# A nanobody on the hydrophobic face of NEDD8

## The two chains and the site

The target is NEDD8, a small ubiquitin-like protein that cells attach to other proteins, notably cullins. The binder is a nanobody, a single antibody domain that meets its target mainly through three loops, CDR1, CDR2 and CDR3.

Target, NEDD8: MLIKVKTLTGKEIEIDIEPTDKVERIKERVEEKEGIPPQQQRLIYSGKQMNDEKTAADYKIQGGSVLHLVLALRGGEVLHCPTSLLLTL

Binder, starting sequence: EVQLVESGGGLVQAGDSLRLSCTASGRISSTDYMAWFRQAPGKEREFVSVIVRSVGYTDYADSVRGRFSISADSAKNTVYLQMNSLKPEDTAVYYCAVFRVAYDSSGRPYLRPLHWGQGTQVTVSS

Modelled complex:
């Protein structure tokens, strides 16, 4: 089934998944398209942050569902940006 | 431009609670990251907690998880950090910060700092 993953900037990506796919697998699909490592991804559906060990079916995700992608901000972890920025010190 | 003003710091004893507030002087988009960082003397500034209001995302550093709670009041342009069961190790200057998702020249997303507050001191005596 096709679902959409929407970023905070409004970018949408389509991902083909099965109801039995774990959230971890969904994050791997996002990595394939966006280059964001799964450990830096946070997926939100219906106001709930999704657990990696649960499946799409556990969250009642259907074709055309929209998931929200948020980047992790913790411990100085940032997506690779040379020099800018950031969150140190 | 937008300024962030922290308040609520002070001197407390171990086991006490404090609530920090951070108020923005102008509009902060609900898709922006509103975060707390802290810096103890002689140490690097470290992440404490974050909220993204538009999607209801919150996160915490492992050292404070279960003791600290972040929340926001959109009507007041304010984010809060409720700090419970304080320890001497929590002694630091606490900073409020705002970040926005940006993309580098290769198209990879990163978090761009937009604003930092001046900080509020929290001192926890044993």
């Amino acid at each position: 089934m096709l679902i959409k993953v929407k970023t905070l900037t409004g970018k949408e990506i389509e991902i083909d998944i099965e109801p039995t796919d774990k959230v971890e697998r969904i994050k791997e699909r996002v990595e394939e398209k966006e280059g964001i490592p799964p450990q830096q991804q946070r997926l939100i559906y219906s106001g709930k942050q999704m657990n990696d060990e649960k499946t799409a079916a556990d969250y009642k995700i259907q074709g055309g569902s929209v998931l929200h992608l948020v980047l992790a901000l913790r411990g100085g972890e940032v997506l690779h940006c040379p020099t800018s920025l950031l969150l140190t010190l | 431009e937008v300024q962030l003003v922290e308040s609520g710091g002070g001197l407390v004893q171990a086991g006490d609670s404090l609530r920090l507030s951070c108020t923005a002087s102008g509009r902060i988009s609900s898709t922006d990251y509103m975060a707390w960082f802290r810096q103890a003397p002689g140490k690097e500034r470290e992440f404490v907690s974050v909220i993204v209001r538009s999607v209801g995302y919150t996160d915490y550093a492992d050292s404070v998880r279960g003791r600290f709670s972040i929340s926001a009041d959109s009507a007041k342009n304010t984010v809060y950090l409720q700090m419970n069961s304080l320890k001497p190790e929590d002694t630091a200057v606490y900073y409020c910060a705002v970040f926005r998702v940006a993309y580098d020249s290769s198209g990879r997303p990163y978090l761009r700092p937009l604003h930092w507050g001046q900080g509020t001191q929290v001192t926890v005596s044993s």

Residues are numbered sequentially along each chain, not by an antibody scheme. Structures and binding effects alike are computed from models, not measured, so each is a prediction to be tested.

The site on the target has three parts. A greasy patch holds L8, I44, H68 and V70, with R42 and Q49 at its edge. Next to it runs the strand end and tail, L71, A72, L73 and R74. Farther out lie T9 and I36. In the starting model, the binder's Y33 (CDR1) reaches L8, V70 and L73 and hydrogen-bonds to the backbone of L71. From CDR2, V52 and V55 cover L8, while Y57 lies over R42, I44, Q49 and V70. From CDR3, F99 and L111 meet L73, V101 and Y103 meet T9, and P109 sits against I36 and L71.

## CDR2 and CDR3 across the patch

The first mutant carries V52Y, in CDR2. It is predicted to bind much worse, and the parent sequence stays as it was. V52 is a small side chain resting on target L8; Y52 contacts V70 instead, and the whole pose shifts. T31 loses L8, V101 loses T9, and Y103 loses its hydrogen bond to T9. Probably the tyrosine is too bulky for this spot.

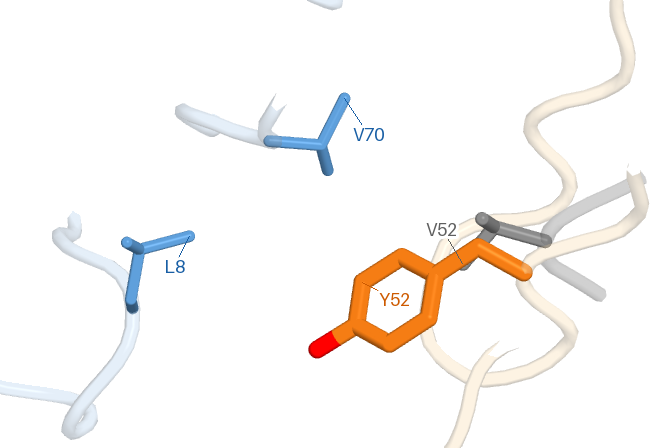
Close-up of V52Y with target residues L8 and V70; the old side chain is gray, the new one orange and the target blue. The close-ups each come from a single predicted structure, whose polar contacts are dashed; only those that persist from model to model count as bonds in the text.

Next comes Y110N, in CDR3. Predicted binding is essentially unchanged, and the substitution is not carried forward. Y110 only grazes target L71, C81 and S84, and N110 touches L71 and L79 just as lightly. Elsewhere the binder's D59 gains a salt bridge with target R74, while Y103 loses its hydrogen bond to T9. A side chain at the margin plausibly has little to give or lose.

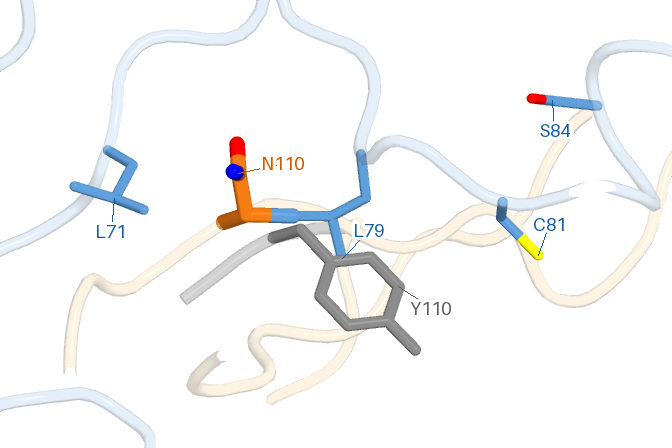
Close-up of Y110N with target residues L71, L79, C81 and S84.

The mutant F99N/Y103L/D104N/P113G changes four CDR3 positions. The calculation strongly disfavors it, and the parent sequence is kept. In the parent, F99 covers target L73 and L87, Y103 contacts and hydrogen-bonds to T9, and D104 and P113 make only light contact with H80 and L85. The model finds no dependable placement for the mutant, so no new contacts can be read. Losing the aromatic ring of F99 may contribute, but the four changes cannot be separated.

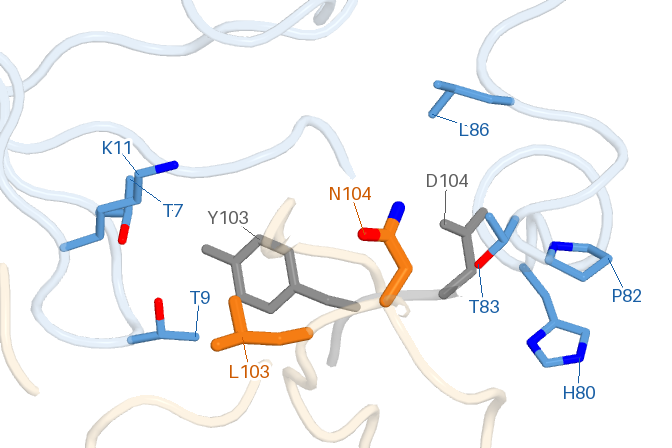
Close-up of Y103L and D104N with target residues T7, T9, K11, H80, P82, T83 and L86.

## The middle of CDR3 and its neighbors in CDR1

M34L/V101L pairs a CDR1 position with one in CDR3. This mutant is a better predicted binder and becomes the parent sequence. Residue 34 has no steady contact with the target before or after. V101 meets target L8 and T9; L101 keeps both and adds L71. The longer greasy side chain probably helps by covering more of the patch, although the pair was not split, and Y103 gives up its hydrogen bond to T9.

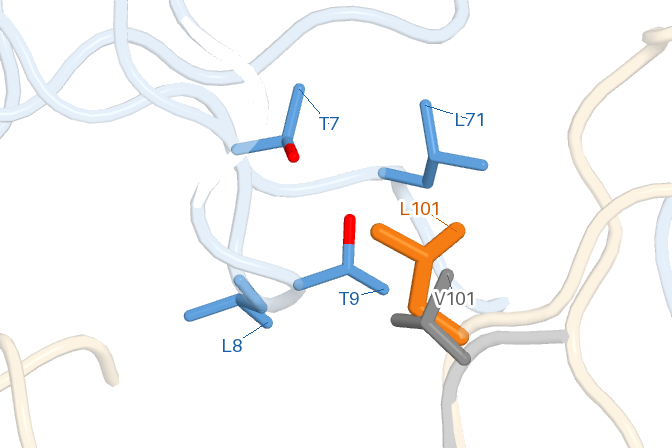
Close-up of V101L with target residues T7, L8, T9 and L71.

S54A/F99G/L101V/Y103L touches CDR2 once and CDR3 three times, returning position 101 to valine. Predicted binding is greatly reduced, and the parent sequence stands. G99 no longer reaches target L73, V101 keeps L71 but not L8 or T9, and L103 trades T9 for L71. The pose moves: D59 gains a salt bridge with R42, yet Y33 loses V70 and P109 loses I36. The likeliest reading is that too much greasy surface goes at once, with no single change to blame.

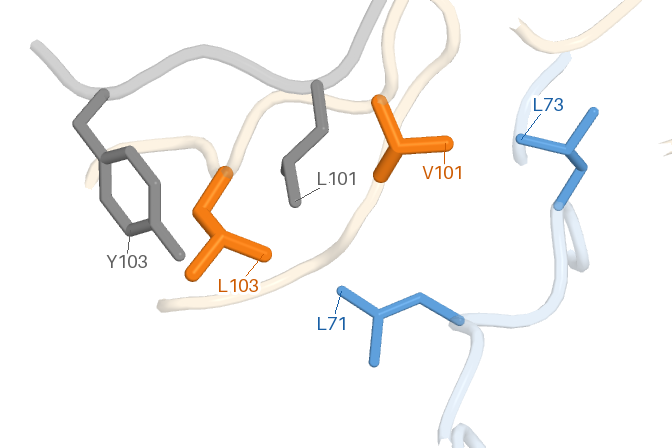
Close-up of L101V and Y103L with target residues L71 and L73, the old binder laid onto the new pose.

T31Y/A35W enlarges two side chains in CDR1. It is predicted to be very harmful, so neither substitution is kept. Y31 still rests on target L8, as T31 did. W35 now fills space against L73, which A35 only brushes, but F47 and F99 both lose their contact with that same leucine, and Y57 loses Q49. It seems the large ring displaces neighbors that were already doing the job, though T31Y may share the cost.

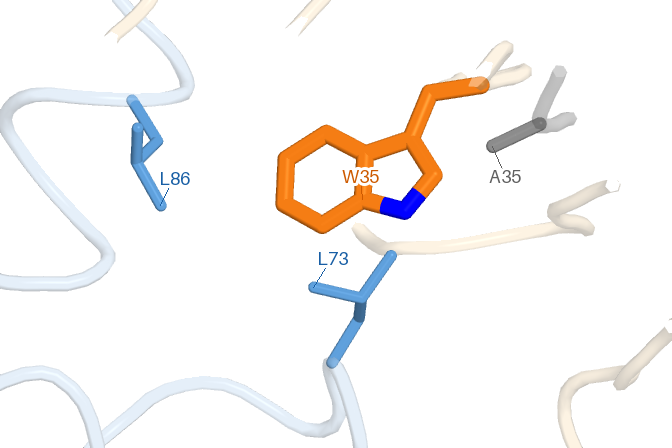
Close-up of A35W with target residues L73 and L86.

L111N, in CDR3, is a single substitution. It is favored by the calculation and joins the parent sequence. L111 lies against target L71 and L73. N111 keeps both and adds hydrogen bonds from its side chain to the backbone of L71 and A72; D59 also gains a salt bridge with R42. A polar side chain probably suits this place because it can satisfy the exposed backbone of the tail. Since nothing else changes, the predicted gain belongs to this substitution.

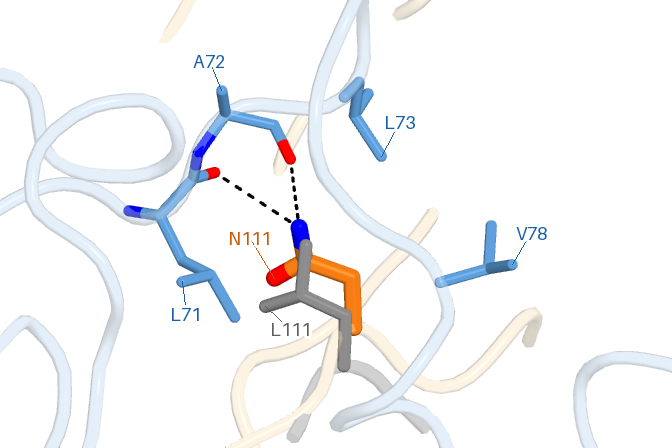
Close-up of L111N with target residues L71, A72, L73 and V78.

## CDR2 between the patch and R42

V50F/V55L/D59E/D104N makes three changes in CDR2 and one in CDR3. The mutant is predicted to bind better and is carried forward as the parent sequence. F50 keeps target L73 and adds V70, while L55 holds L8 and H68 as V55 did. E59 gives up the salt bridge with R74 but keeps the one with R42 and lies against it. N104 drops the contact D104 had with P82. The pose shifts, Y57 gains a hydrogen bond to Q49, R108 reaches G35, and N111 keeps its bond to A72 but not to L71. Extra greasy cover from F50 may help, but the four effects are not separated.

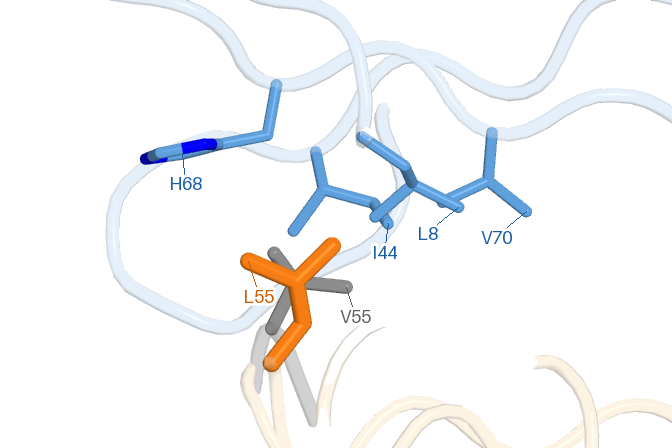
Close-up of V55L with target residues L8, I44, H68 and V70.

Y33G/L55I/F99E/N111K spreads four substitutions over all three loops. It is a far poorer predicted binder, and the parent sequence remains. In the parent, Y33 spans target L8, V70 and L73, L55 covers L8 and H68, F99 meets L73, and N111 bonds to the backbone of A72. The mutant has no trustworthy pose, so its own contacts are unknown. Placing a charge at 99, against a leucine, is a plausible part of the problem.

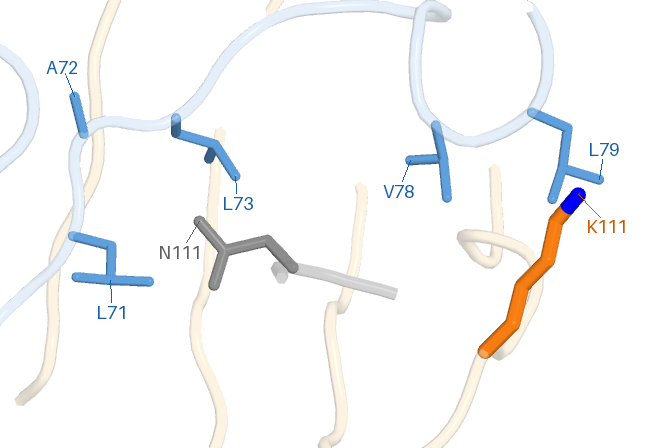
Close-up of N111K with target residues L71, A72, L73, V78 and L79, the variant laid onto the earlier design's pose.

Y33G/P113L combines a CDR1 change with one in CDR3. Predicted binding is reduced, and the parent sequence is retained. G33 loses every steady contact Y33 had, including the hydrogen bond to the backbone of target L71, and Y57 loses V70. There are gains: L113 reaches V78, L101 reaches T7, and N111 bonds to the backbone of L71. They do not make up the difference, probably because glycine has no side chain to replace the ring.

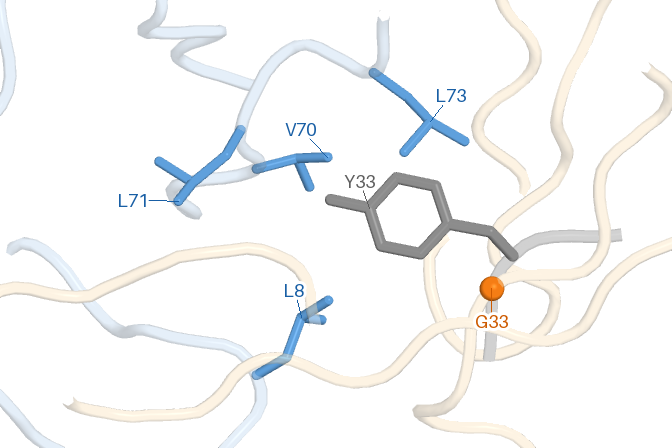
Close-up of Y33G with target residues L8, V70, L71 and L73.

S54N/E59I alters two CDR2 positions. It is strongly disfavored by the calculation and goes no further. S54 merely skims target L8, whereas E59 forms a salt bridge with R42. The modelled complex is too uncertain to show what N54 and I59 do. Isoleucine cannot pair with an arginine's charge, which may account for much of the loss.

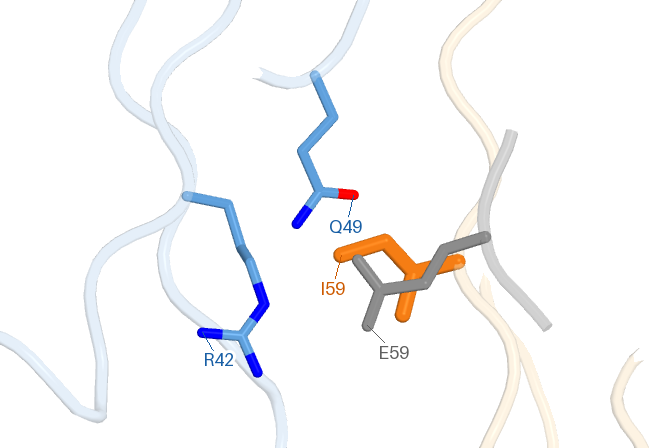
Close-up of E59I with target residues R42 and Q49.

E59Q/P113Y again changes position 59, now together with CDR3. The mutant is predicted to bind far worse, leaving the parent sequence in place. Glutamine is close to glutamate in size but carries no charge, so the salt bridge to target R42 is no longer possible. P113 has no steady contact to lose. The prediction gives no reliable arrangement for either new side chain, and the contribution of Y113 stays open.

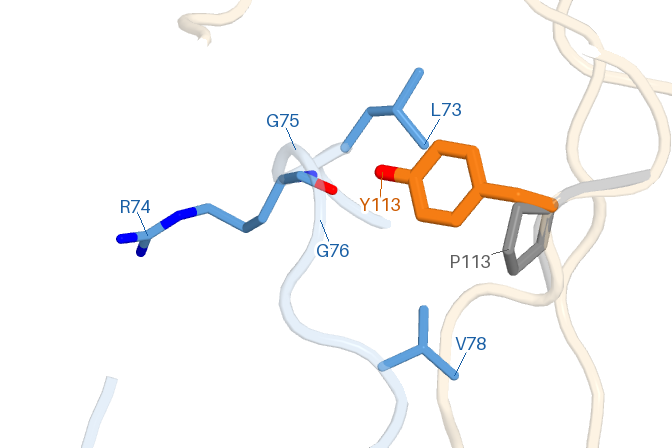
Close-up of P113Y with target residues L73, R74, G75, G76 and V78, the variant laid onto the earlier design's pose.

## The R42 corner and the target's tail

E59P/Y110F joins a CDR2 change to one in CDR3. It is predicted to be harmful, and the parent sequence is unchanged. P59 has no steady contact with the target, so the salt bridge to R42 disappears. F110 brushes L71 just as Y110 does. The missing charge at 59 is the more likely cause, though the two were not tried apart.

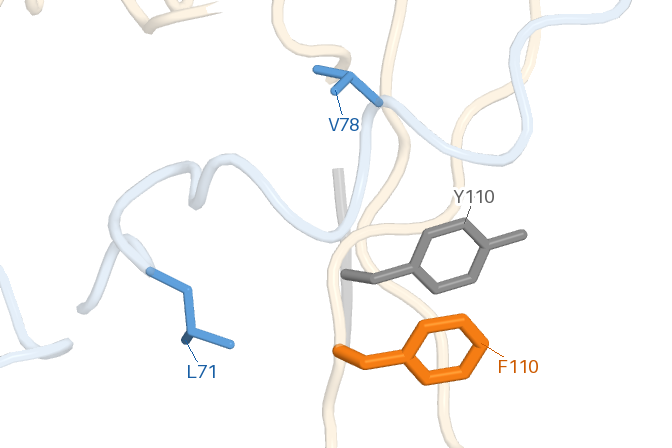
Close-up of Y110F with target residues L71 and V78.

E59L/N104G puts a greasy side chain at 59 and glycine at 104. Predicted binding falls sharply, and neither change is adopted. L59 still lies against target R42 and adds A72, but the salt bridge is gone. Position 104 has no steady contact either way, and R108 swaps its packing on G35 for a hydrogen bond to that residue's backbone. Contact with R42 without an opposite charge appears not to be enough.

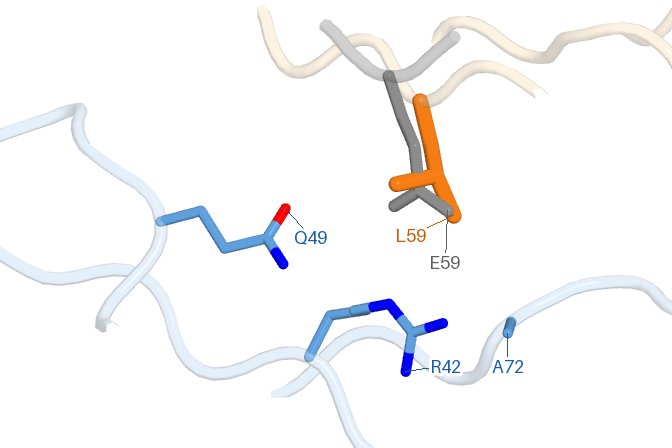
Close-up of E59L with target residues R42, Q49 and A72.

N111D is a single substitution in CDR3. It is a poorer predicted binder, and N111 stays. D111 is not short of contacts: it hydrogen-bonds to the backbone of target R74, G75 and G76 and touches L73 and R74, though it loses the bond to A72. F99 also gains G75. But the pose shifts, and Y33 loses V70, L55 loses L8, and R108 loses G35. The new bonds on the tail probably cost more on the patch than they return.

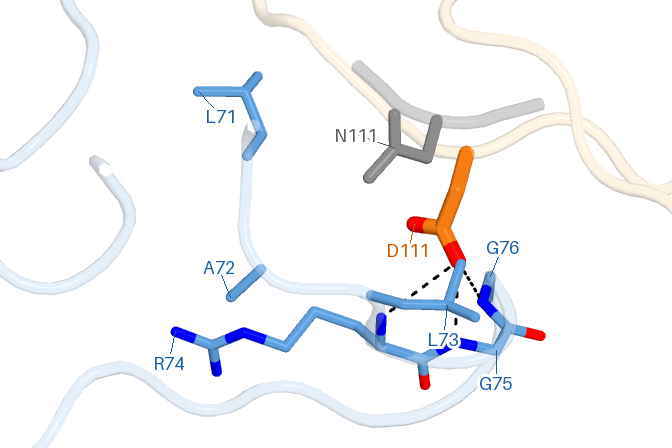
Close-up of N111D with target residues L71, A72, L73, R74, G75 and G76.

Y57S/E59N changes two CDR2 neighbors. The calculation finds it much worse, and the parent sequence is kept. Y57 covers target R42, I44, Q49 and V70 and hydrogen-bonds to Q49; S57 just grazes I44 and V70. N59 still contacts R42, with a hydrogen bond in place of the salt bridge. Y103 gains a hydrogen bond to T7. Serine is probably too small to cover what the tyrosine covered, with the lost charge at 59 as a possible second cost.

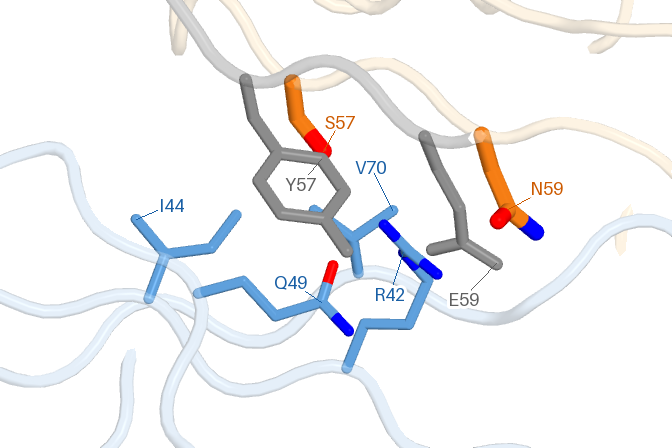
Close-up of Y57S and E59N with target residues R42, I44, Q49 and V70.

## CDR3 against I36 and the outer edge

P109D, a single CDR3 substitution, is predicted to be very harmful and is not carried forward. P109 nestles against target E34, I36 and L71. D109 only skims I36 and L71 and loses E34. A negative charge beside greasy side chains and a glutamate is a poor match, which probably explains the drop.

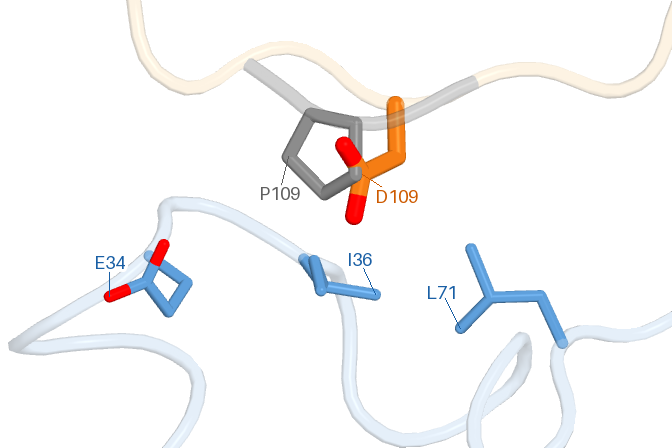
Close-up of P109D with target residues E34, I36 and L71.

L55F/E59F/Y110R/P113G brings two phenylalanines to CDR2 and two changes to CDR3. Predicted binding is far weaker, and the parent sequence holds. L55 rests on target L8 and H68 and E59 pairs with R42, while Y110 and P113 do little at the interface. No credible pose emerges for the mutant. Losing the charge at 59 may matter here too, but the model cannot show whether F55 fits.

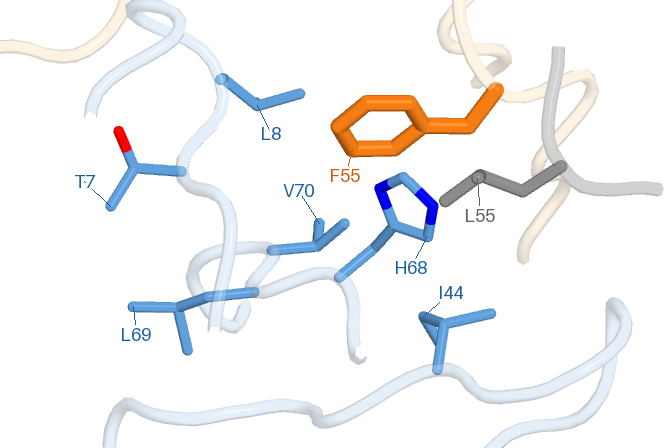
Close-up of L55F with target residues T7, L8, I44, H68, L69 and V70.

Y33I/F99W/L101I/Y110N exchanges mostly greasy side chains for others, in CDR1 and CDR3. It is predicted to bind much worse, so the parent sequence stays. Y33, F99 and L101 together cover target L8, T9, V70, L71 and L73, and Y33 adds its hydrogen bond to the backbone of L71. The mutant's placement cannot be relied on. Isoleucine at 33 cannot make that hydrogen bond, one plausible cost among several.

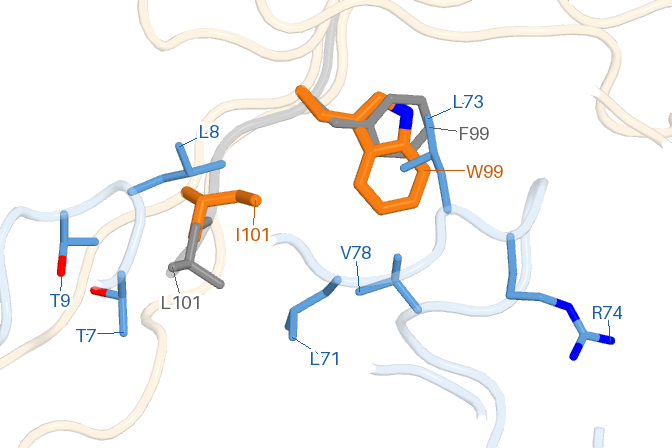
Close-up of F99W and L101I with target residues T7, L8, T9, L71, L73, R74 and V78, the variant laid onto the earlier design's pose.

The best design overall is therefore the mutant that introduced V50F/V55L/D59E/D104N on top of M34L/V101L and L111N. It is predicted to bind far better than the starting sequence.

Binder, final sequence: EVQLVESGGGLVQAGDSLRLSCTASGRISSTDYLAWFRQAPGKEREFVSFIVRSLGYTEYADSVRGRFSISADSAKNTVYLQMNSLKPEDTAVYYCAVFRLAYNSSGRPYNRPLHWGQGTQVTVSS

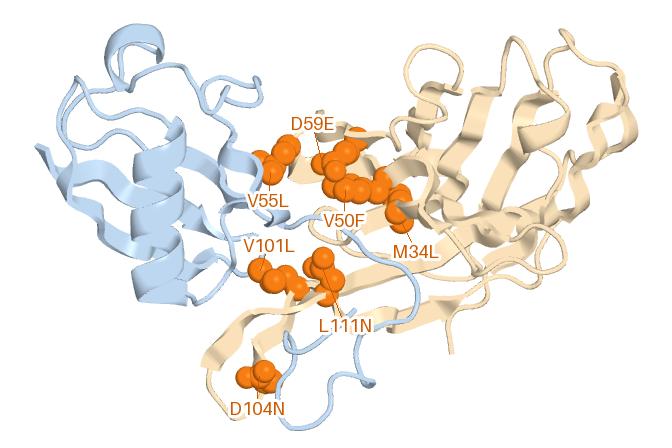
The whole final complex, with the target pale blue, the binder pale orange and the side chains that differ from the start as orange spheres.

## What this target wants from a binder

The predictions favor a broad greasy cover over target L8, V70, L71 and L73, with polar or charged groups only where the target can answer them. Y33 and Y57 look best kept as tyrosines, since each joins a wide aromatic contact to a hydrogen bond. F99 is best left alone: asparagine, glycine, glutamate and tryptophan all appear in losing mutants, though always in company. Leucine looks suitable at 101 and 55, and phenylalanine at 50, with the same caution about shared credit.

Position 52 wants a small side chain, and P109 should stay uncharged; both lessons rest on single substitutions. So does the preference for asparagine at 111, which is predicted to beat both leucine and aspartate. Position 59 faces R42 and seems to want a negative charge. Every uncharged replacement there sits in a losing mutant, though never alone.

Positions 104 and 110 look more forgiving, but they offer little to build on. What the predictions advise against is bulk forced into a filled space, a charge set against greasy residues, and new contacts on the tail bought by shifting the binder off the patch.